# Design review: a 78-residue minibinder against RuvC

The target is the crossover junction endodeoxyribonuclease RuvC from Candidatus Magasanikbacteria.

Target sequence: MVILGIDPGFGRIGWGIIEGSGNDWAYVAHGCIETSAAHELSRRLFDLSEALDSIIDMYHPDLAAIESLFFNKNVTTGIQVAHARGVILLSCFKRKIEIVERTPSQVKQAVVGHGAATKDQIQKMIGLHLHLKTPITQDDAADAIAIALSAR

Starting binder sequence: SPARRRVEREHPELLAYLRRHFPGVREALLDEIQDGEPVHVALVNAHYRVRQAEAPPEIKAEALRLILEAHDAERAAQ

Here is the predicted structure of the unmutated complex.
């Protein structure tokens, strides 16, 4: 089973791919989709869609895990993230990819074993779950891999 | 970098095609690899850049095919 994890943001969207079954999971890839702040929202959403389609074409995920939107912070940032999430959900639906949503607390619980885990604890546990020889250093990519792991 | 030299040696058909039709994509691909991006991730970014480029569909299709072949070869070598 191939799982695509997505950490939605504004202008930068982390993604990660894991593959496996049962208790046996492996890292496949990670990266970040960046869109230009010089472009209008509609163009940025188009660029996101095209980048996501490229990832889907290369890895053929069976399942996409996306972090739930949370408005506990900046409302303007939350609205911008909601636009990106809409494109991601639509693209996955059009490609017949099952979608699951996870809260930040659910992701932390799944990866570390408690819902208040620190970023360092998450990154360490990712390495253990996936038998990594070298750490994932991009924060957005590490978060996306954690989201994918939560959907195992 | 050693990774850049290896890619230039192992994927000459891809890089020649990109030099001819997508020189900006070729440059970005090699710069990302030089900067330490895993080769298979840099190839995902190249795939996206070709999709976005304005070029005849048949020229884009061949570039995408070559990128996917290189990507599959890199994953198989892991």

The structures here, and every change in binding reported with them, are a computer model's predictions; nothing was measured.

## 1. D72R

D72R seems to enhance affinity, by a plain predicted margin, and it became the new reference. Position 72 lies on the binder's helix 5, where neither Asp72 nor Arg72 made a steady contact with the target. The changes were elsewhere: binder His40 gained a hydrogen bond to target Tyr59, and binder Val44 moved from target Trp15 to Ile55, while binder His71 lost its hydrogen bond to Tyr59. These mixed shifts do not clearly explain the gain.

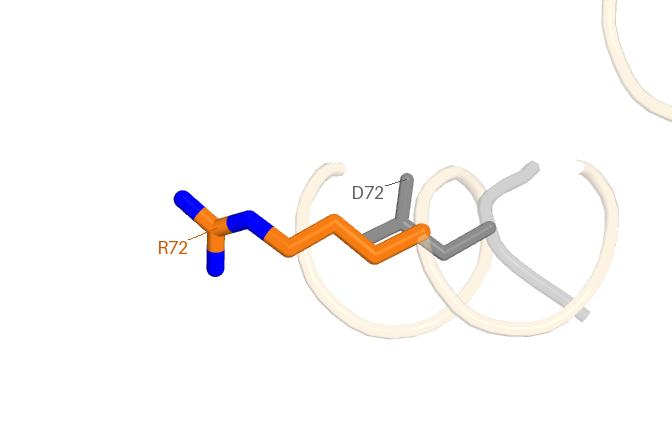
Close-up of D72R, with the old side chain in gray and the new one in orange; no target residue is close enough to be drawn. These views use one predicted model apiece and draw its polar contacts as dashes; the text goes by what most predictions agree on, which may be fewer bonds.

## 2. R51F

For the binder carrying R51F, the predicted association with the target was strongly disfavored relative to the reference, which stayed as it was. Arg51, on binder helix 4, had formed salt bridges with target Glu50, Asp53 and Asp57. The model found no dependable placement for the mutant, so no contacts can be read for Phe51. A likely reason for the loss is that phenylalanine has no positive charge to offer three acidic residues.

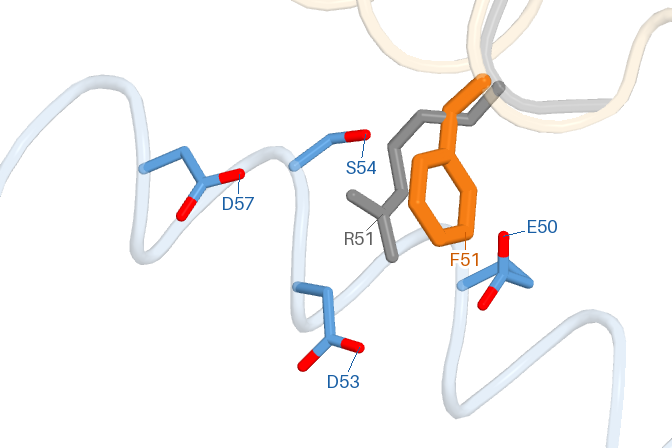
R51F laid onto the earlier design's pose, with target residues Glu50, Asp53, Ser54 and Asp57.

## 3. R51Q and L68I

Checked in silico, R51Q with L68I looked like a severe binder downgrade, and the reference was kept. Arg51 had its three salt bridges, while Leu68, on binder helix 5, lay against target Asp57 and Met58. The mutant's placement was again unreliable. Glutamine is polar but uncharged, so it probably could not replace the salt bridges; how much L68I contributed cannot be separated.

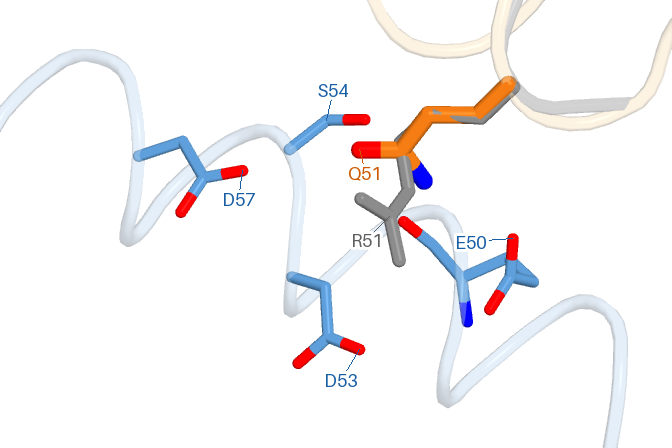
R51Q laid onto the earlier design's pose, with target residues Glu50, Asp53, Ser54 and Asp57.

## 4. Q52R

With Q52R, the binder likely ranked alongside the reference, which was not replaced. Gln52, on binder helix 4, had hydrogen-bonded to target Asp47. Arg52 lost that bond and sat near target Arg43, a like charge. Elsewhere, binder His71 regained its hydrogen bond to target Tyr59, but binder His40 lost its own bond to that residue. The gains and losses may have offset one another.

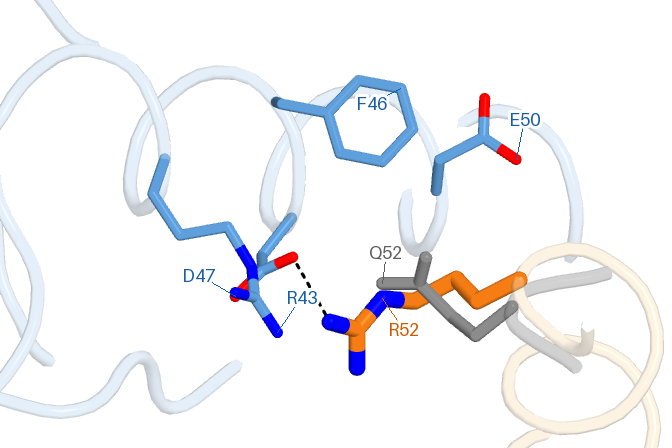
Close-up of Q52R, with target residues Arg43, Phe46, Asp47 and Glu50.

## 5. Y48A

The way I see it, Y48A was a large predicted gain for binding, and it was carried forward as the new reference. Tyr48, on binder helix 4, had rested against target Glu50 and Ala51. Ala48 kept the Ala51 contact, and the backbone hydrogen bond from position 48 to target Ser54 survived.

Binder Arg51 now also hydrogen-bonded to the backbone of Glu50 and lay closer against Glu50 and Asp53. On the other side of the ledger, binder Gln52 lost its bond to Asp47 and binder Arg75 its salt bridge with Glu19. The small alanine may have left Arg51 more room among the acidic residues.

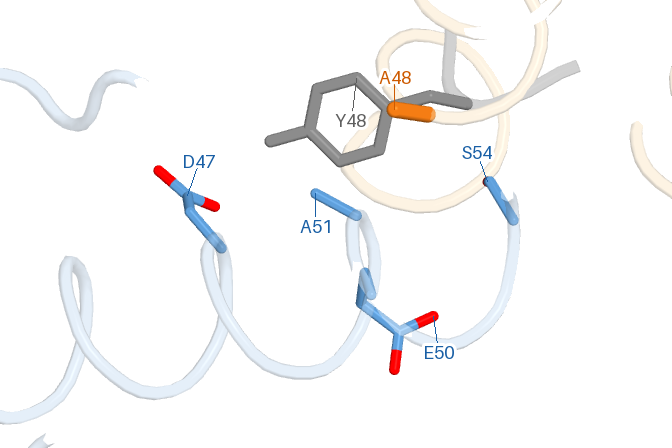
Close-up of Y48A, with target residues Asp47, Glu50, Ala51 and Ser54.

## 6. I59V

Swapping in I59V left the binder a predicted equal of the reference, which stayed in place. Position 59, on binder helix 5, had no steady contact with the target before or after. Binder Arg75 recovered its salt bridge with target Glu19, yet the prediction did not improve. Isoleucine and valine are both hydrophobic and close in size, which fits the small effect.

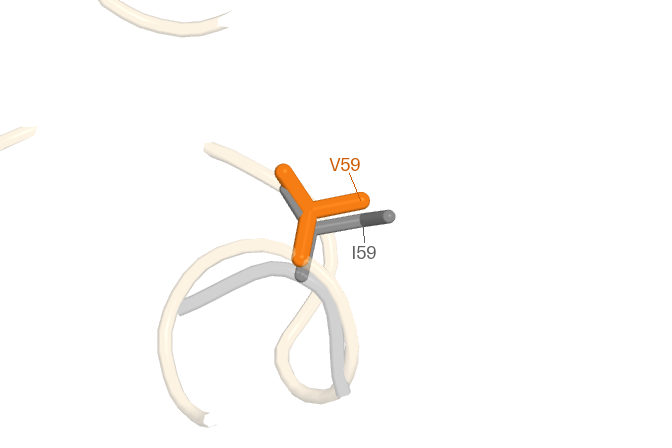
Close-up of I59V; no target residue is close enough to be drawn.

## 7. H47Y and R51E

Together, H47Y and R51E seemed to diminish affinity, with a large predicted loss, so the reference stood. His47, on binder helix 4, had hydrogen-bonded to target Ser54 and rested against Ser54, Asp57 and Met58. Arg51 had its salt bridges to Glu50, Asp53 and Asp57. No trustworthy pose emerged for the mutant. Glutamate would probably be repelled by those acids, though the share owed to H47Y is unknown.

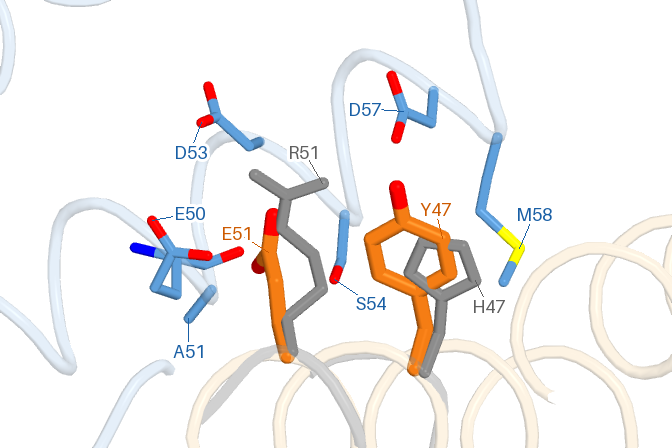
R51E and H47Y laid onto the earlier design's pose, with target residues Glu50, Ala51, Asp53, Ser54, Asp57 and Met58.

## 8. V44I

For the binder carrying V44I, the predicted association with the target was heavily disfavored relative to the reference, which was retained. Val44, on binder helix 4, had touched target Met58 and Tyr59. Ile44 reached Trp15, Ile55 and Met58 instead.

Around it, binder Ala48 lost its contact with Ala51, and binder Arg51 lost its hydrogen bond to the backbone of Glu50. Isoleucine is only slightly larger than valine, but that extra bulk may have upset neighboring contacts.

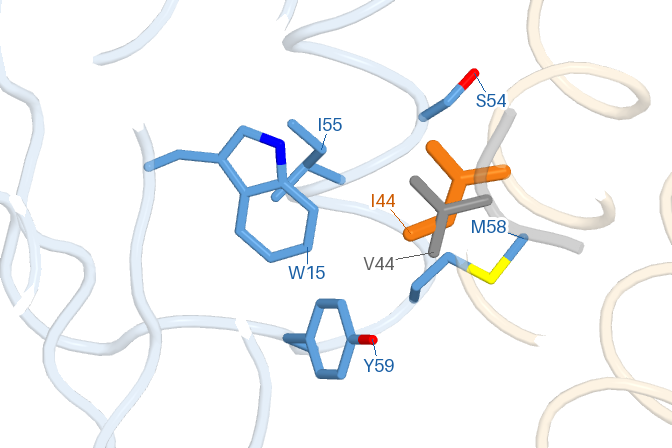
Close-up of V44I, with target residues Trp15, Ser54, Ile55, Met58 and Tyr59.

## 9. H40D and L68E

Checked in silico, H40D with L68E looked like a plain binder upgrade, and both substitutions entered the new reference. On binder helix 4, His40 had touched target Ala29 and hydrogen-bonded to Tyr59; Asp40 kept only the hydrogen bond. On helix 5, Leu68 had rested against Met58, whereas Glu68 sat near Asp57, a like charge.

Elsewhere, binder Val41 met target Trp15, and binder Arg75 regained its salt bridge with Glu19. Those added contacts may have helped, but the pair does not show which substitution mattered.

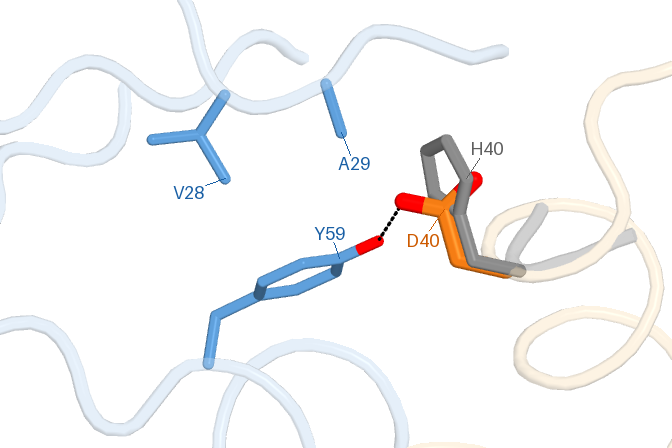
Close-up of H40D, with target residues Val28, Ala29 and Tyr59.

## 10. D40P

With D40P, the binder likely ranked alongside the reference, which was left unchanged. Asp40 had hydrogen-bonded to target Tyr59. Pro40, whose side chain cannot hydrogen-bond, kept only a slight contact with that residue. The even result suggests that this bond contributed little to the predicted binding.

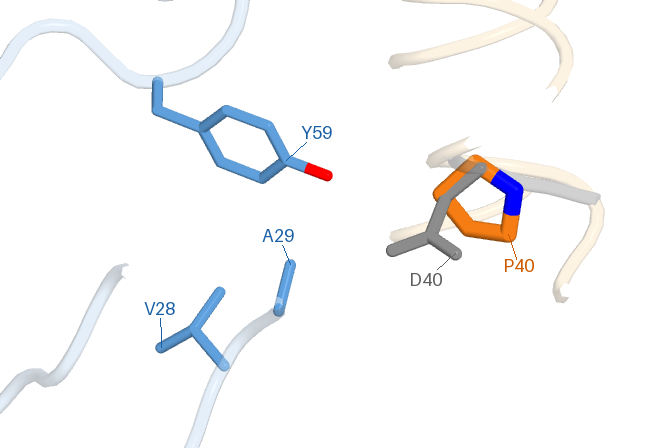
Close-up of D40P, with target residues Val28, Ala29 and Tyr59.

## 11. Q52Y

The way I see it, Q52Y was a large predicted loss for binding, and the reference was kept. By this stage Gln52 hydrogen-bonded to the backbone of target Asp47 and lay against Asp47 and Glu50. The model could not place the mutant reliably, so the fate of those contacts is unknown. Tyrosine's bulky aromatic ring may have been too large for this spot.

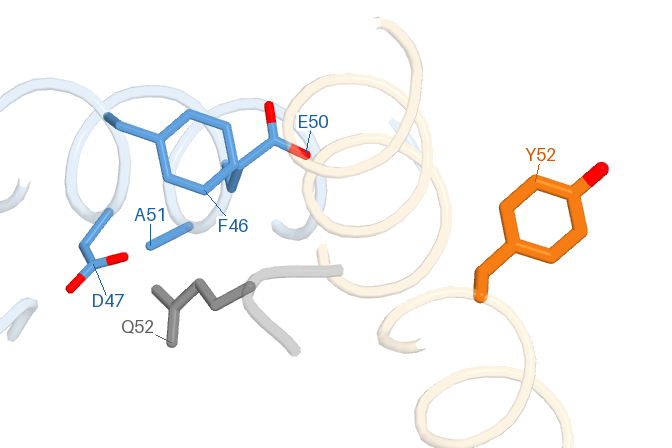
Q52Y laid onto the earlier design's pose, with target residues Phe46, Asp47, Glu50 and Ala51.

## 12. H47N and H71Y

Swapping in H47N and H71Y left the binder a far weaker predicted partner for the target, and the reference held. His47 had bonded to target Ser54 and touched Asp57 and Met58. His71, on binder helix 5, had rested against Met58 and hydrogen-bonded to Tyr59. With no dependable pose for the mutant, the contacts cannot say which substitution did the harm, or why.

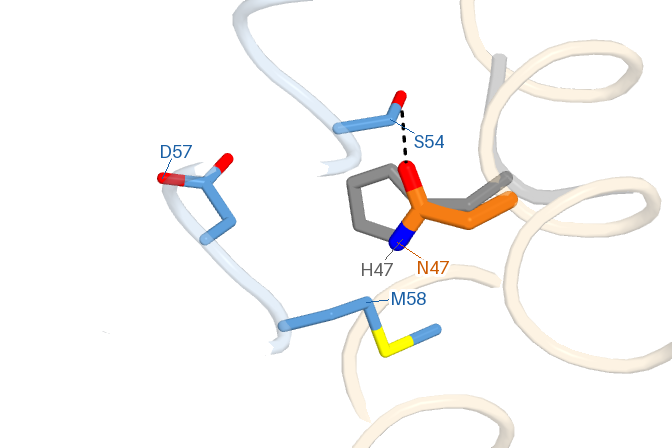
Close-up of H47N, with target residues Ser54, Asp57 and Met58.

## 13. Q52K

Q52K seemed to diminish affinity, a plain predicted loss that left the reference in place. Lys52 still lay against target Asp47 and Glu50 but no longer hydrogen-bonded to the backbone of Asp47. Binder Arg51 also lost its bond to the backbone of Glu50, while binder His71 gained one to the backbone of Met58. Lysine's positive charge might have been expected to suit two acidic neighbors, so charge alone does not explain the result.

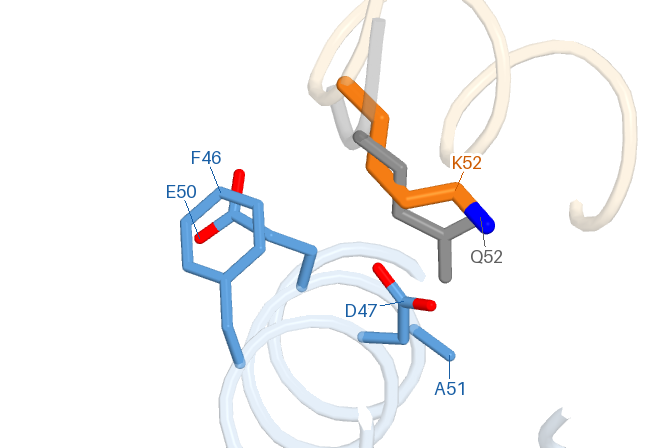
Close-up of Q52K, with target residues Phe46, Asp47, Glu50 and Ala51.

## 14. E68W

For the binder carrying E68W, the predicted association with the target was strongly disfavored relative to the reference, which remained. Glu68 had sat near target Asp57 with a like charge. Trp68 removed that clash and hydrogen-bonded to the backbone of Asp57, yet the prediction fell sharply. Tryptophan's large size may have outweighed the new bond.

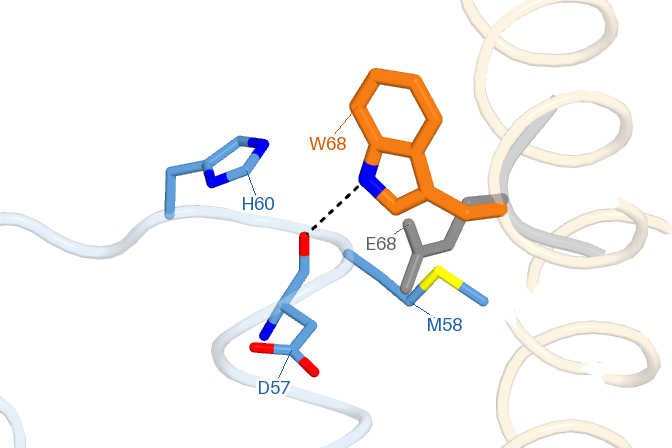
Close-up of E68W, with target residues Asp57, Met58 and His60.

## 15. D40S and R51G

Checked in silico, D40S with R51G looked like a plain binder downgrade, and the reference was not replaced. Ser40 lost the hydrogen bond to target Tyr59 and kept only a slight contact. Gly51 gave up the salt bridges to Glu50, Asp53 and Asp57, retaining faint contact with Phe46 and Glu50. Glycine has no side chain to carry a charge, which probably contributed, although the two substitutions were not tested apart.

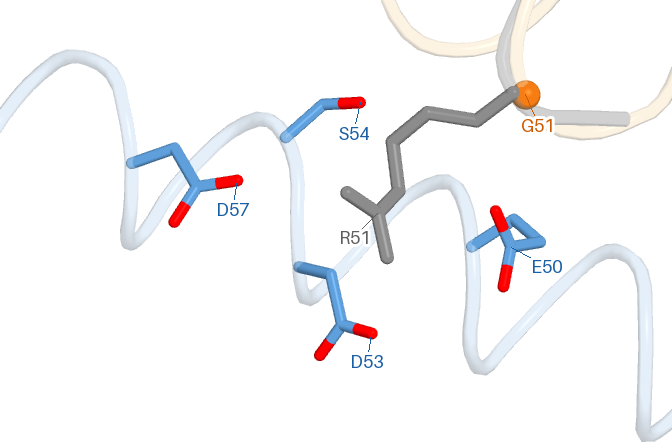
Close-up of R51G, with target residues Glu50, Asp53, Ser54 and Asp57.

## 16. A48L and R51L

With A48L and R51L, the binder likely ranked far below the reference, which stood. Ala48 had touched target Ala51, and Arg51 had bridged the acidic residues. The model gave no reliable placement for either leucine. Leu51 is uncharged and could not form salt bridges, a probable part of the loss; the effect of the larger side chain at position 48 remains unresolved.

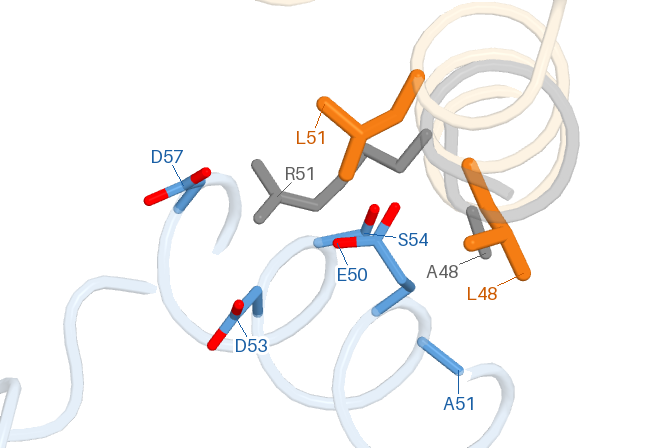
R51L and A48L with target residues Glu50, Ala51, Asp53, Ser54 and Asp57.

## 17. H47Q and Q52K

The way I see it, H47Q with Q52K was a large predicted loss for binding, and the reference was retained. His47 had contacted Ser54, Asp57 and Met58 on the target, and Gln52 had contacted Asp47 and Glu50. No dependable pose was available for the mutant. Q52K alone had already given a smaller predicted loss, so H47Q may have added to the damage.

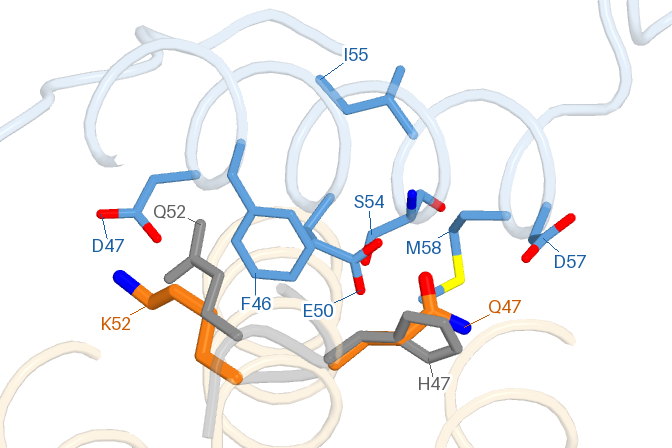
Q52K and H47Q with target residues Phe46, Asp47, Glu50, Ser54, Ile55, Asp57 and Met58.

## 18. D40E and L43Y

Swapping in D40E and L43Y left the binder a plainly weaker predicted partner for the target, and the reference stayed. Glu40 kept the hydrogen bond to target Tyr59 and added contact with it. Tyr43, like Leu43 before it on binder helix 4, made only slight contact with Met58. Binder Val41 lost Trp15, however, and binder Val44 lost Ile55. Those lost hydrophobic contacts may account for the decline, but the pair hides which substitution caused it.

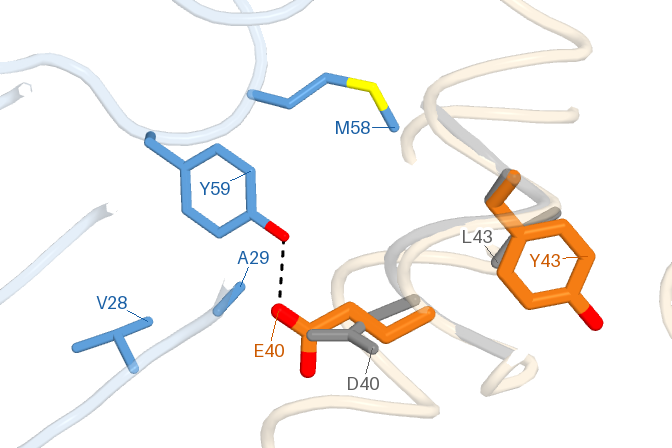
Close-up of D40E and L43Y, with target residues Val28, Ala29, Met58 and Tyr59.

## 19. E68S

E68S seemed to leave affinity intact in the prediction, and the reference was unchanged. Glu68 had sat near target Asp57; Ser68 made only slight contact with Met58. Serine removed the like charge without a predicted benefit, so that repulsion was probably weak.

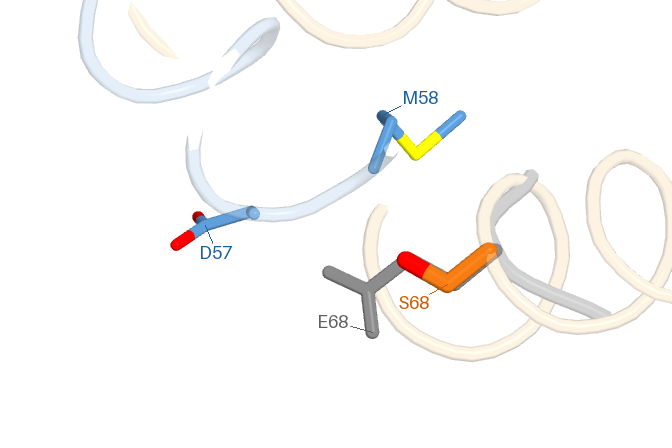
Close-up of E68S, with target residues Asp57 and Met58.

## The final design

The best design overall was the reference set by mutant 9, which carries H40D, Y48A, L68E and D72R. It was predicted to bind far better than the start, with a confidently modelled interface.

Final binder sequence: SPARRRVEREHPELLAYLRRHFPGVREALLDEIQDGEPVDVALVNAHARVRQAEAPPEIKAEALRLIEEAHRAERAAQ

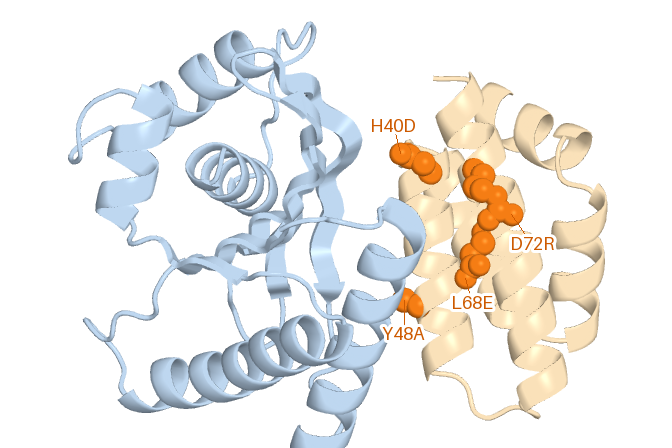
The whole final complex, with the target in pale blue, the binder in pale orange, and the side chains that differ from the start as orange spheres.

## What this target wants from a binder

The predictions favor a binder whose helix 4 carries most of the interface, with helix 5 in support. The clearest need is a positive charge at position 51, facing target Glu50, Asp53 and Asp57. Every replacement for Arg51 was predicted to be worse. Only R51F was tested alone, but the consistency makes arginine the choice to keep.

Position 48 favors a small side chain: alanine was far better than tyrosine, while leucine was tried only alongside the loss of Arg51. Position 44 favors valine, which meets target Ile55, Met58 and Tyr59; even isoleucine was predicted to cost a great deal.

At position 52, glutamine is the safe choice. Arginine matched it in an earlier reference, but lysine was worse and tyrosine far worse, so positive charge is no sure gain and aromatic bulk is best avoided. His47 and His71 have sound contacts with the target and are worth keeping, though their replacements were only ever tested in combinations.

Positions 40 and 68 are more forgiving. Proline matched aspartate at 40, and serine matched glutamate at 68, but tryptophan at 68 should be avoided. Arg72 is favored over aspartate even without a steady contact, for reasons the model leaves open. The predictions therefore favor keeping the charged and compact core of helix 4 intact, and testing paired substitutions separately before trusting either one.